# A nanobody against a Desulfoluna S9 peptidase domain protein

The target is a peptidase S9 prolyl oligopeptidase catalytic domain-containing protein from Desulfoluna, and the sequence may cover just one domain.

Target sequence: MTQKEITIPVSGLHLKAVLHMPEATNPPVVIGSHGLLSTKDSGKQLTLAARCNAFGAAYLRLDHRGCGDSEGRFLDTTLATRVDDLLAASGLLRDMGLADNGLALFGSSMGGATCLASWQLLMDRGFPIKGMVSLAAPVDGTGITEAAIAAQKELHDVPLSYYQENMGFDITPGLSGIHHILVVHGDNDEIVPIGNAHKIMAETGPPKDLIINHGGDHRMSDADHQARFFTRATAWLKTALLES

Starting nanobody: DVQLVESGGGLVQAGGSLRLSCAASGFTLDDYSMYWGRQAPGKGREWVSGIYPGSVIVAYASSVKGRFTISRDNAKNTLYLQMNNLKPEDTALYYCAKGPSGSLRVNIDDPDNYWGQGTQVTVSS

Structure prediction before any mutation:
């Protein structure tokens, strides 16, 4: 298993990513999209990269523009720019000959919204997209803005105006063609209400499954929730990429 | 040449509905982010709604979210704004725009925006 540092050109910027290659020849590939205030180096990204390599899939973890090691400014990053980033990453993998034997997506929080919004666009571009795992993903950004307003005393370094200006999105129009999706969500999610997971389930097609982390928060801080997530997400991705 | 022609405005009572159209020519509408903006009398221009290529993401100003719906019909190369539960404060000249890609919220004063001529919406109480 090897790791390669990858530079993704998009919109005049250079994004940084790490490609994890398994021992297998011509492997399928998973692209991981991180959450709004996260990076490609999050524990979920690193753990899934290792798990995907173990079953013979490549894994690409990218820093979206303005995040981590990538060029750009965080305050210029939106859901639309994240989708552009993911499409550029997918195109680069195809140009490298790496996306021909299956593509799947993983995204948490805003990364989940990014993956959901990208599915139909990838299909339209002829990518062999086989499945997806979404964790705590918003369909509608209203809850994120409400959470940012409520947390004024604990507001991050990001101004409240950023949330007010950029979380008015709705990705419902892009959901109807999605299938082979595993939706994972905590029913006590304080940032993205559980209704978002139910909306994804209502709008997407089979095969699909929903895992509700009872008492679960947005970050999936409970160790049992994390363990089940990695087991179920790995099994889902393996089945989607190797058996379909 | 790029051309954007808005229609469907008019006079409507509060609580009513209108559907605005923006006919595009000179480019493939679905290849670009598209926007609706408005300008009320005596006020600056205001972003209202945006739609991403392929129609997979839409976005709305908080003042219209839940009441307005942006959509496009690729066969007619036409952008729509369905406006429901109209209020007197929705009275404005409404125009569509073709802006630079990458954001559903556009800087309304960006010189790279392509604007239509607009269609008047008047909401009486």
């Amino acid at each position: 298993m090897t790791q390669k540092e990858i530079t993704i050109p998009v919109s005049g910027l250079h994004l940084k990513a790490v490609l994890h290659m398994p021992e297998a020849t011509n492997p399928p590939v998973v692209i991981g999209s991180h959450g709004l205030l996260s990076t490609k180096d999050s524990g979920k990204q690193l753990t899934l990269a290792a798990r995907c390599n173990a079953f013979g899939a490549a894994y690409l973890r990218l820093d979206h523009r303005g995040c981590g090691d990538s060029e750009g400014r965080f305050l210029d990053t939106t859901l639309a720019t994240r989708v552009d980033d993911l499409l550029a990453a997918s195109g680069l993998l195809r140009d490298m000959g790496l996306a021909d034997n299956g593509l799947a997506l993983f995204g948490s929080s805003m990364g989940g919204a990014t993956c959901l919004a990208s599915w139909q666009l990838l299909m339209d571009r002829g990518f062999p997209i086989k499945g997806m795992v979404s964790l705590a993903a918003p369909v509608d950004g209203t809850g994120i803005t409400e959470a940012a307003i409520a947390a004024q005393k604990e507001l991050h370094d990001v101004p409240l105006s950023y949330y007010q200006e950029n979380m008015g999105f709705d990705i419902t129009p892009g959901l109807s063609g999605i299938h082979h999706i595993l939706v994972v969500h905590g029913d006590n999610d304080e940032i993205v209400p559980i209704g978002n997971a139910h909306k994804i389930m209502a709008e997407t097609g089979p095969p699909k499954d929903l895992i509700i982390n009872h008492g679960g928060d947005h970050r999936m801080s409970d160790a049992d929730h994390q363990a089940r997530f990695f087991t179920r997400a790995t099994a889902w991705l393996k089945t989607a990429l190797l058996e379909s | 040449d790029v051309q954007l022609v808005e229609s469907g405005g008019g006079l409507v009572q509060a609580g009513g509905s209108l559907r605005l159209s923006c006919a595009a020519s000179g480019f493939t509408l679905d290849d670009y982010s598209m926007y609706w903006g408005r300008q009320a009398p005596g006020k600056g221009r205001e972003w209202v709604s945006g739609i991403y290529p392929g129609s997979v993401i839409v976005a709305y100003a908080s003042s219209v979210k839940g009441r307005f719906t942006i959509s496009r019909d690729n066969a007619k190369n036409t952008l729509y704004l369905q406006m429901n539960n109209l209020k007197p404060e929705d009275t404005a000249l409404y125009y569509c725009a073709k802006g630079p890609s990458g954001s559903l919220r556009v800087n309304i004063d960006d010189p790279d925006n392509y604007w239509g001529q607009g269609t008047q919406v008047t909401v009486s109480s």

All structures and binding outcomes here are computed predictions, with no measurements behind them. Numbering is sequential along each chain and follows no antibody scheme.

The starting design sits mainly on CDR2. Its Tyr52, Val56 and Ile57 cover a largely hydrophobic target patch that includes Leu79, Ala80, Val83, Ala117, Leu121 and Ile171. Binder Val58 and framework Tyr60 form backbone hydrogen bonds with a target loop, at Asp170 and Gly168 respectively. Framework Lys65 makes a salt bridge with target Asp140 and a hydrogen bond to Thr142. From CDR3, Leu104 rests on target Ala80 and Arg105 on target Glu165. This design is the first parent sequence, the running best from which variants are made.

## The CDR2 contacts and the CDR3 edge

Variant 1 changes valine 58 to methionine, glycine 102 to tryptophan and serine 103 to histidine. Val58 lies against target Asp170 and Pro173, Gly102 grazes target Thr78, Ala80, Thr81 and Asp84, and Ser103 brushes Ala80. The result is a large predicted loss. No reliable binding pose emerges. The added bulk may crowd the interface, but no single substitution can be blamed.

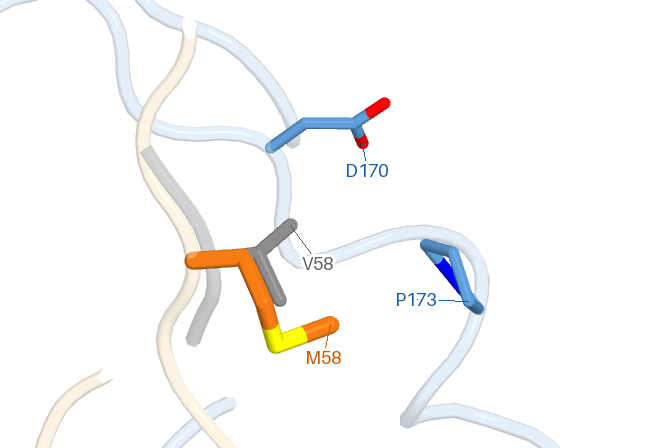
Valine 58 to methionine, with the old side chain gray, the new one orange, and target Asp170 and Pro173 blue. Each close-up shows one of several predicted models, with close polar atoms joined by dashes; the text counts only contacts that most of the models share.

Variant 2 changes only glycine 102 to isoleucine, at the loose contact around target Ala80. This is predicted to weaken binding. Ile102 merely skims target Ser11, Thr78, Ala80 and Asp84, so in this parent it may cost flexibility without adding firm packing.

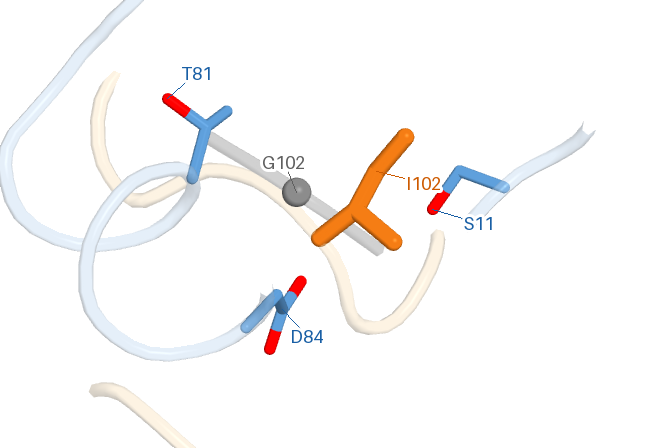
Glycine 102 to isoleucine, with target Ser11, Thr81 and Asp84.

Variant 3 takes the same lightly touching glycine 102 to tyrosine, which is expected to reduce affinity. The ring only grazes target Asp84, and binder Lys65 loses its salt bridge with target Asp140, suggesting a shifted pose.

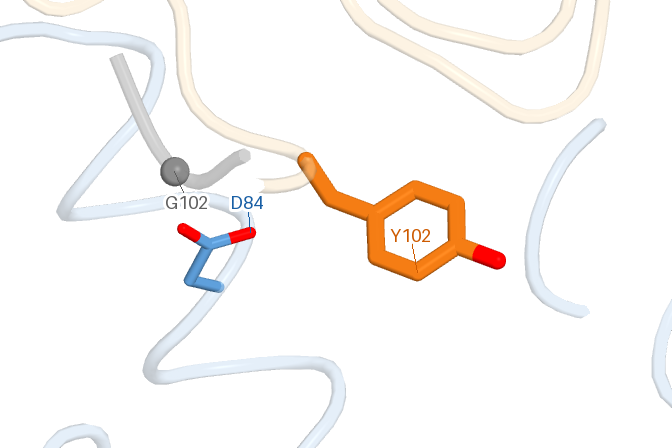
Glycine 102 to tyrosine beside target Asp84, with the old binder laid onto the new pose.

Variant 4 changes tyrosine 52 to phenylalanine, valine 56 to isoleucine and isoleucine 57 to alanine. Tyr52 covers target Ala80, Val83, Asp84 and Leu121 and hydrogen-bonds to Asp84. Val56 meets target Leu121 and Gly174, while Ile57 sits against target Leu79, Ala117 and Ile171. The combination is predicted to diminish binding sharply. The model cannot place the binder with confidence, perhaps because so much of the hydrophobic contact is reshaped at once.

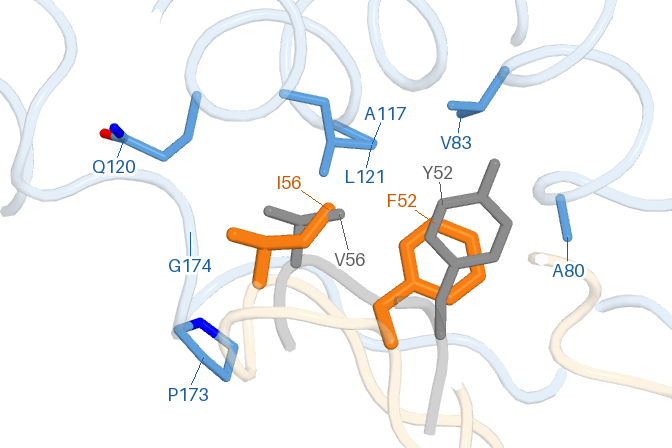
Valine 56 to isoleucine and tyrosine 52 to phenylalanine, with target residues including Ala80, Val83, Leu121 and Gly174.

Variant 5 changes glycine 102 to leucine, again at the glancing contact near target Ala80. A predicted loss follows. Leu102 finds no lasting partner and binder Ile57 loses target Ile171, so the substitution may disturb how CDR2 sits.

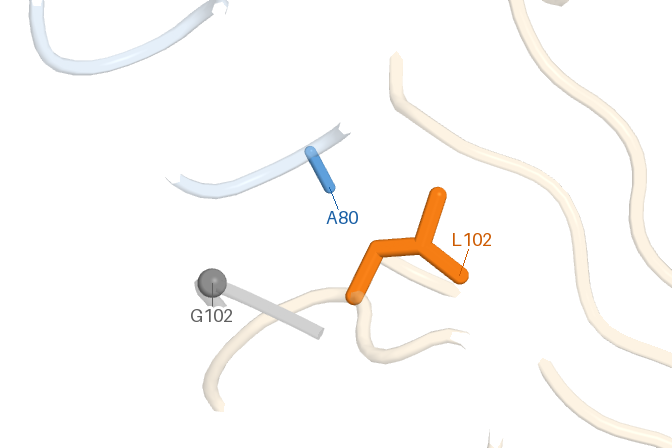
Glycine 102 to leucine with target Ala80, the old binder laid onto the new pose.

Variant 6 changes tyrosine 52 to aspartate, isoleucine 57 to leucine and serine 103 to leucine. Tyr52 and Ile57 cover the hydrophobic patch, and Ser103 brushes target Ala80. Affinity is expected to fall steeply, and no dependable pose is found. Replacing a ring with a negative charge near target Asp84 is a plausible cause, though it is not tested alone.

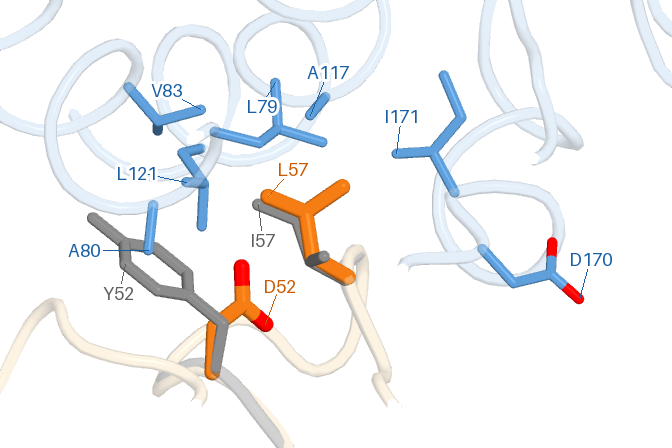
Isoleucine 57 to leucine and tyrosine 52 to aspartate, laid onto the earlier pose near target Leu79, Val83, Leu121 and Ile171.

## In and around the hydrophobic patch

Variant 7 changes glycine 54 to phenylalanine, where CDR2 just reaches target Leu121. It is predicted to weaken binding greatly. Phe54 does pack against Leu121, so the contacts do not explain the loss. The loop may need glycine's small size or backbone freedom.

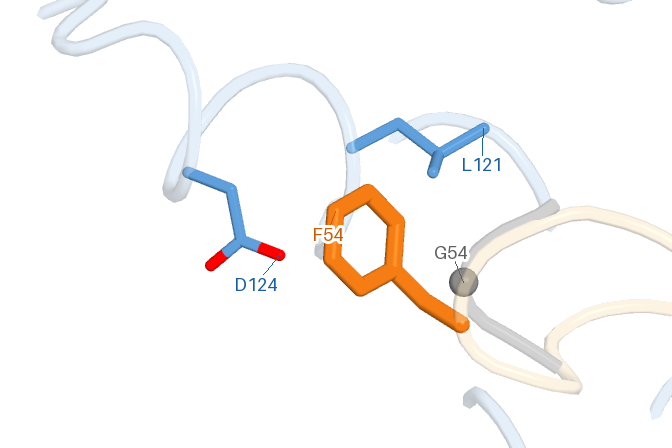
Glycine 54 to phenylalanine, with target Leu121 and Asp124.

Variant 8 changes valine 106 to isoleucine, at a CDR3 position without stable target contact. This is predicted to boost binding, and the variant becomes the parent sequence. Ile106 has no stable contact either, so any benefit is presumably indirect, perhaps through packing within the nanobody.

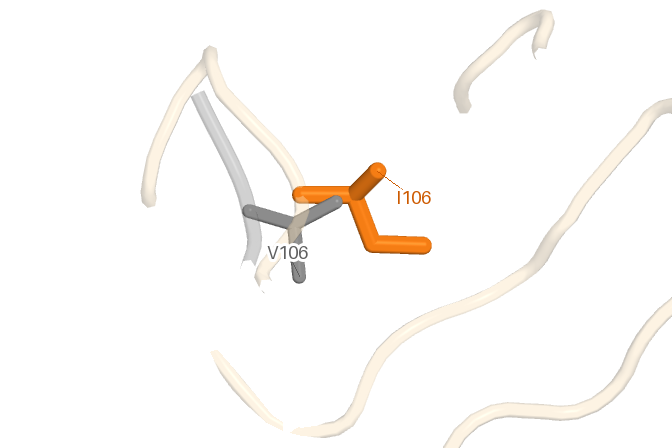
Valine 106 to isoleucine, with no target residue close enough to draw.

Variant 9 changes tyrosine 52 to histidine, glycine 99 to serine and aspartate 112 to tyrosine. Only Tyr52 consistently engages the target, packing against Ala80, Val83 and Leu121 and bonding to Asp84. The predicted loss is large. His52 keeps only target Ala80, suggesting that the smaller, more polar ring covers the patch poorly, although the CDR3 substitutions may contribute.

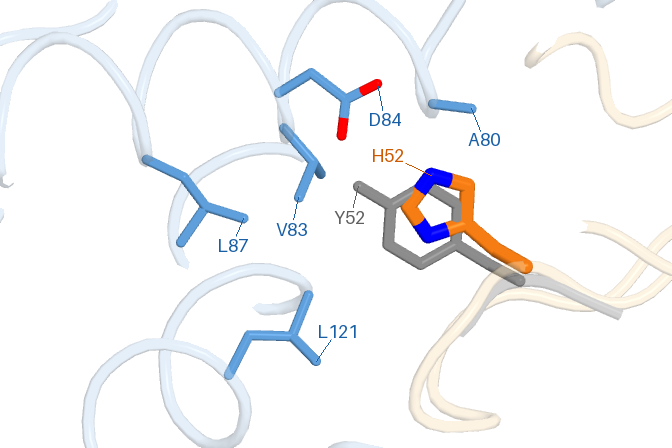
Tyrosine 52 to histidine, with target Ala80, Val83, Asp84, Leu87 and Leu121.

Variant 10 changes valine 56 to isoleucine, isoleucine 57 to glutamine and alanine 59 to phenylalanine. Val56 and Ile57 lie on the patch, while Ala59 lightly touches target Gly168 and Phe169. Together they are expected to reduce affinity severely. The pose becomes uncertain, possibly because a polar amide suits the patch poorly or the new ring crowds the target loop.

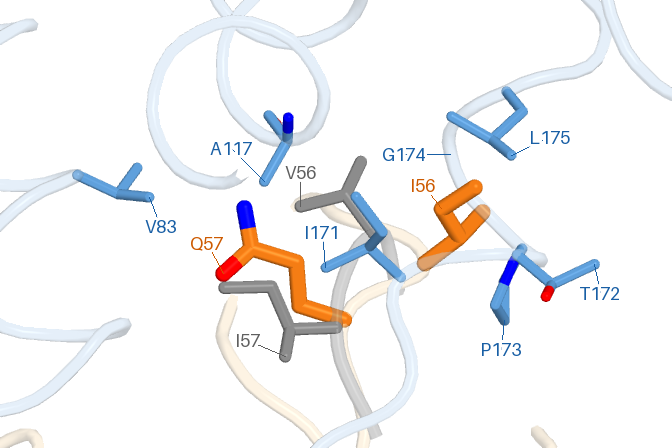
Isoleucine 57 to glutamine and valine 56 to isoleucine, laid onto the earlier pose near target Val83, Ala117, Ile171 and Gly174.

Variant 11 changes tyrosine 52 to tryptophan, valine 56 to isoleucine and valine 58 to methionine. The old residues span the site from target Ala80 through Leu121 to Pro173. Binding is predicted to be much weaker, with no convincing pose. Each side chain grows, which may overfill a close-fitting surface.

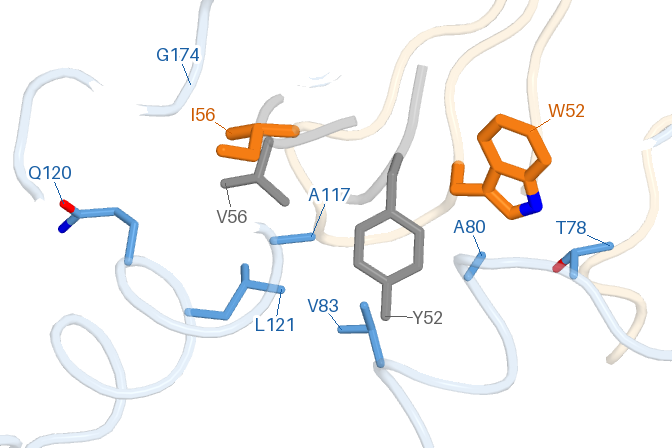
Tyrosine 52 to tryptophan and valine 56 to isoleucine, with target residues including Ala80, Val83, Leu121 and Gly174.

## CDR2, CDR3 and the helix around target Ala80

Variant 12 changes isoleucine 57 to methionine, glycine 102 to isoleucine and serine 103 to aspartate. Ile57 contacts target Leu79, Ala117 and Ile171, while Gly102 and Ser103 only graze target Ala80. The set is predicted to strengthen binding and joins Ile106 in the parent sequence.

Met57 keeps the old partners and adds target Ala80 and Val83, as might suit a long, flexible nonpolar chain. Ile102 packs against target Ala80 and Asp84, and Asp103 hydrogen-bonds to target Thr78. Binder Val56 gains a backbone hydrogen bond with target Gly174, while Tyr52 loses its bond to target Asp84. No substitution can take sole credit. Ile102 alone is a predicted loss in the starting design, so its effect may depend on its neighbors.

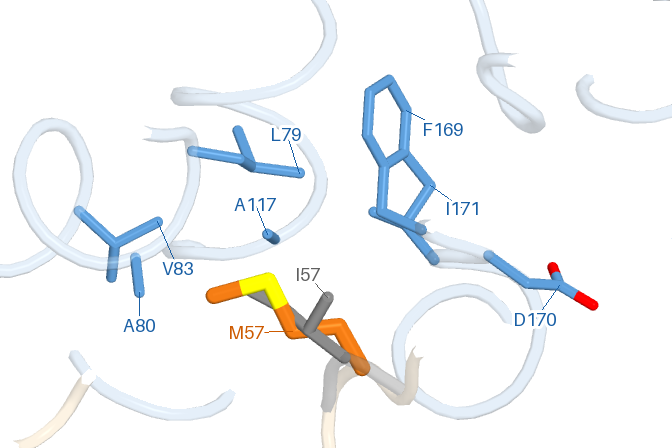
Isoleucine 57 to methionine, with target residues including Leu79, Ala80, Val83, Ala117 and Ile171.

Variant 13 changes proline 100 to aspartate, at a position with no persistent target contact. A large predicted loss results. Asp100 finds no steady partner either, and binder Asp103 loses its bond to target Thr78. Proline's rigid ring may hold CDR3 in the shape that this bond requires.

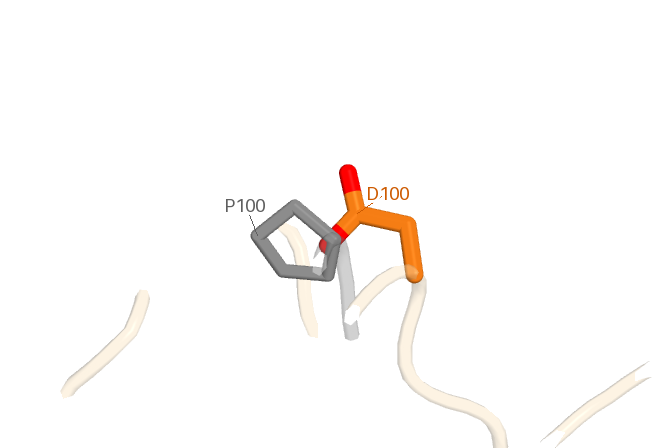
Proline 100 to aspartate, with no target residue close enough to draw.

Variant 14 changes proline 53 to serine, valine 56 to threonine and aspartate 103 to glycine. Pro53 brushes target Leu121, Val56 meets target Leu121 and Gly174, and Asp103 bonds to target Thr78. This is predicted to diminish binding greatly. No trustworthy pose remains, and looser loops, added polarity on the patch or the missing carboxylate could each be responsible.

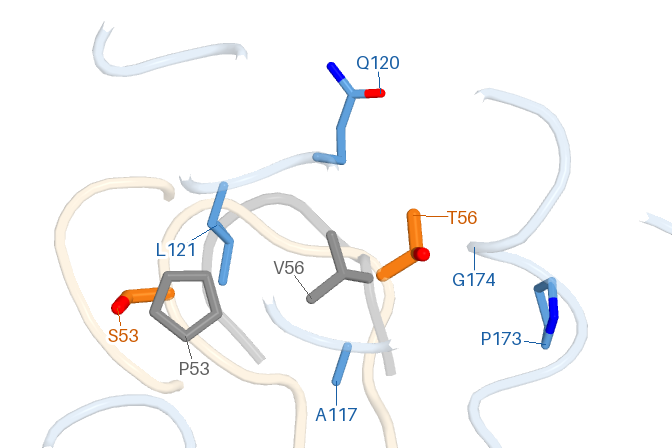
Valine 56 to threonine and proline 53 to serine, with target Ala117, Gln120, Leu121, Pro173 and Gly174.

Variant 15 changes aspartate 112 to asparagine, at another position lacking steady target contact. Predicted binding is essentially unchanged, and the parent sequence stays. Asn112 also makes no lasting contact, so the charge here seems to matter little.

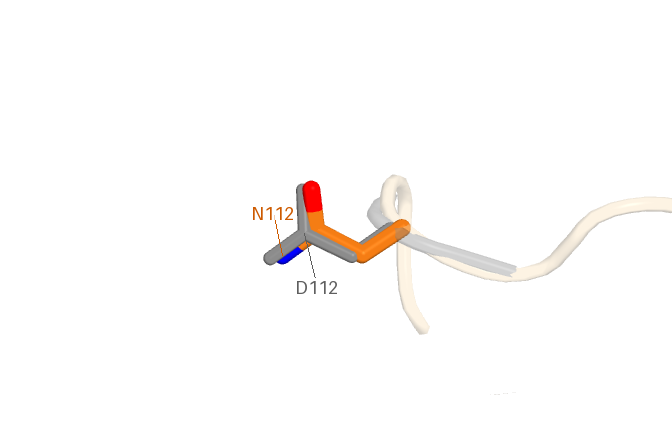
Aspartate 112 to asparagine, with no target residue close enough to draw.

Variant 16 changes methionine 57 to isoleucine, serine 101 to threonine and aspartate 103 to serine. Met57 spans the patch, Ser101 has no regular target partner, and Asp103 bonds to target Thr78. The set is expected to reduce affinity sharply, and the binder's placement becomes unreliable. Ile57 and Ser103 are tolerated in earlier parents, so they may pair poorly with Ile102, as variant 2 suggests, or Thr101 may disturb the loop.

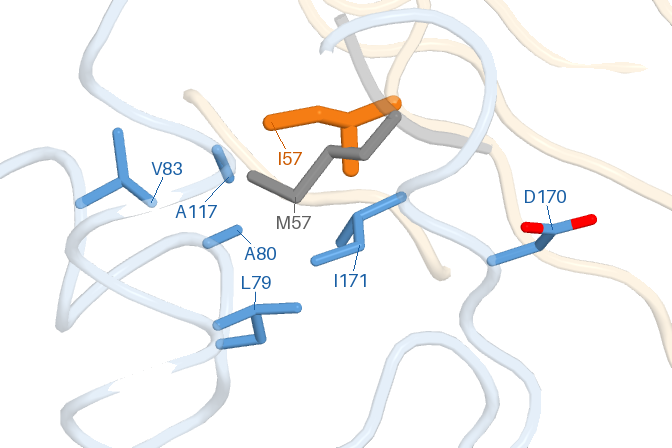
Methionine 57 to isoleucine, laid onto the earlier pose near target Leu79, Ala80, Val83, Ala117 and Ile171.

## The whole interface

The best design is variant 12, which carries isoleucine 57 to methionine, glycine 102 to isoleucine, serine 103 to aspartate and valine 106 to isoleucine. It shows a large predicted gain over the start, with a confidently modelled interface.

Final nanobody: DVQLVESGGGLVQAGGSLRLSCAASGFTLDDYSMYWGRQAPGKGREWVSGIYPGSVMVAYASSVKGRFTISRDNAKNTLYLQMNNLKPEDTALYYCAKGPSIDLRINIDDPDNYWGQGTQVTVSS

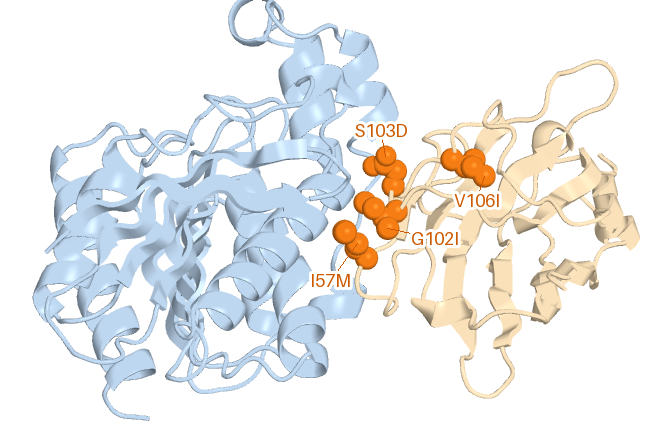
The final complex, with the target pale blue, the binder pale orange and side chains that differ from the start as orange spheres.

The predictions favor a closely fitted, largely nonpolar CDR2 surface on the target's hydrophobic patch: tyrosine at 52, compact valine at 56 and flexible methionine at 57. Beside it, binder Val58 and Tyr60 pair with the target loop's backbone, Lys65 supplies a positive charge for target Asp140, and Arg105 rests on target Glu165. In CDR3, hydrophobic Ile102 and hydrogen-bonding Asp103 are favored as a set with Met57. Binder Gly54, Pro100 and Ile106 are preferred despite little direct contact, possibly because they shape the loops.

The predictions disfavor a bulky ring at binder position 54, aspartate at 100 and enlarging 102 on its own. Combinations that replace Tyr52, Val56 or Val58, or put a small or polar residue at 57, also fare poorly, although those substitutions are never tested singly.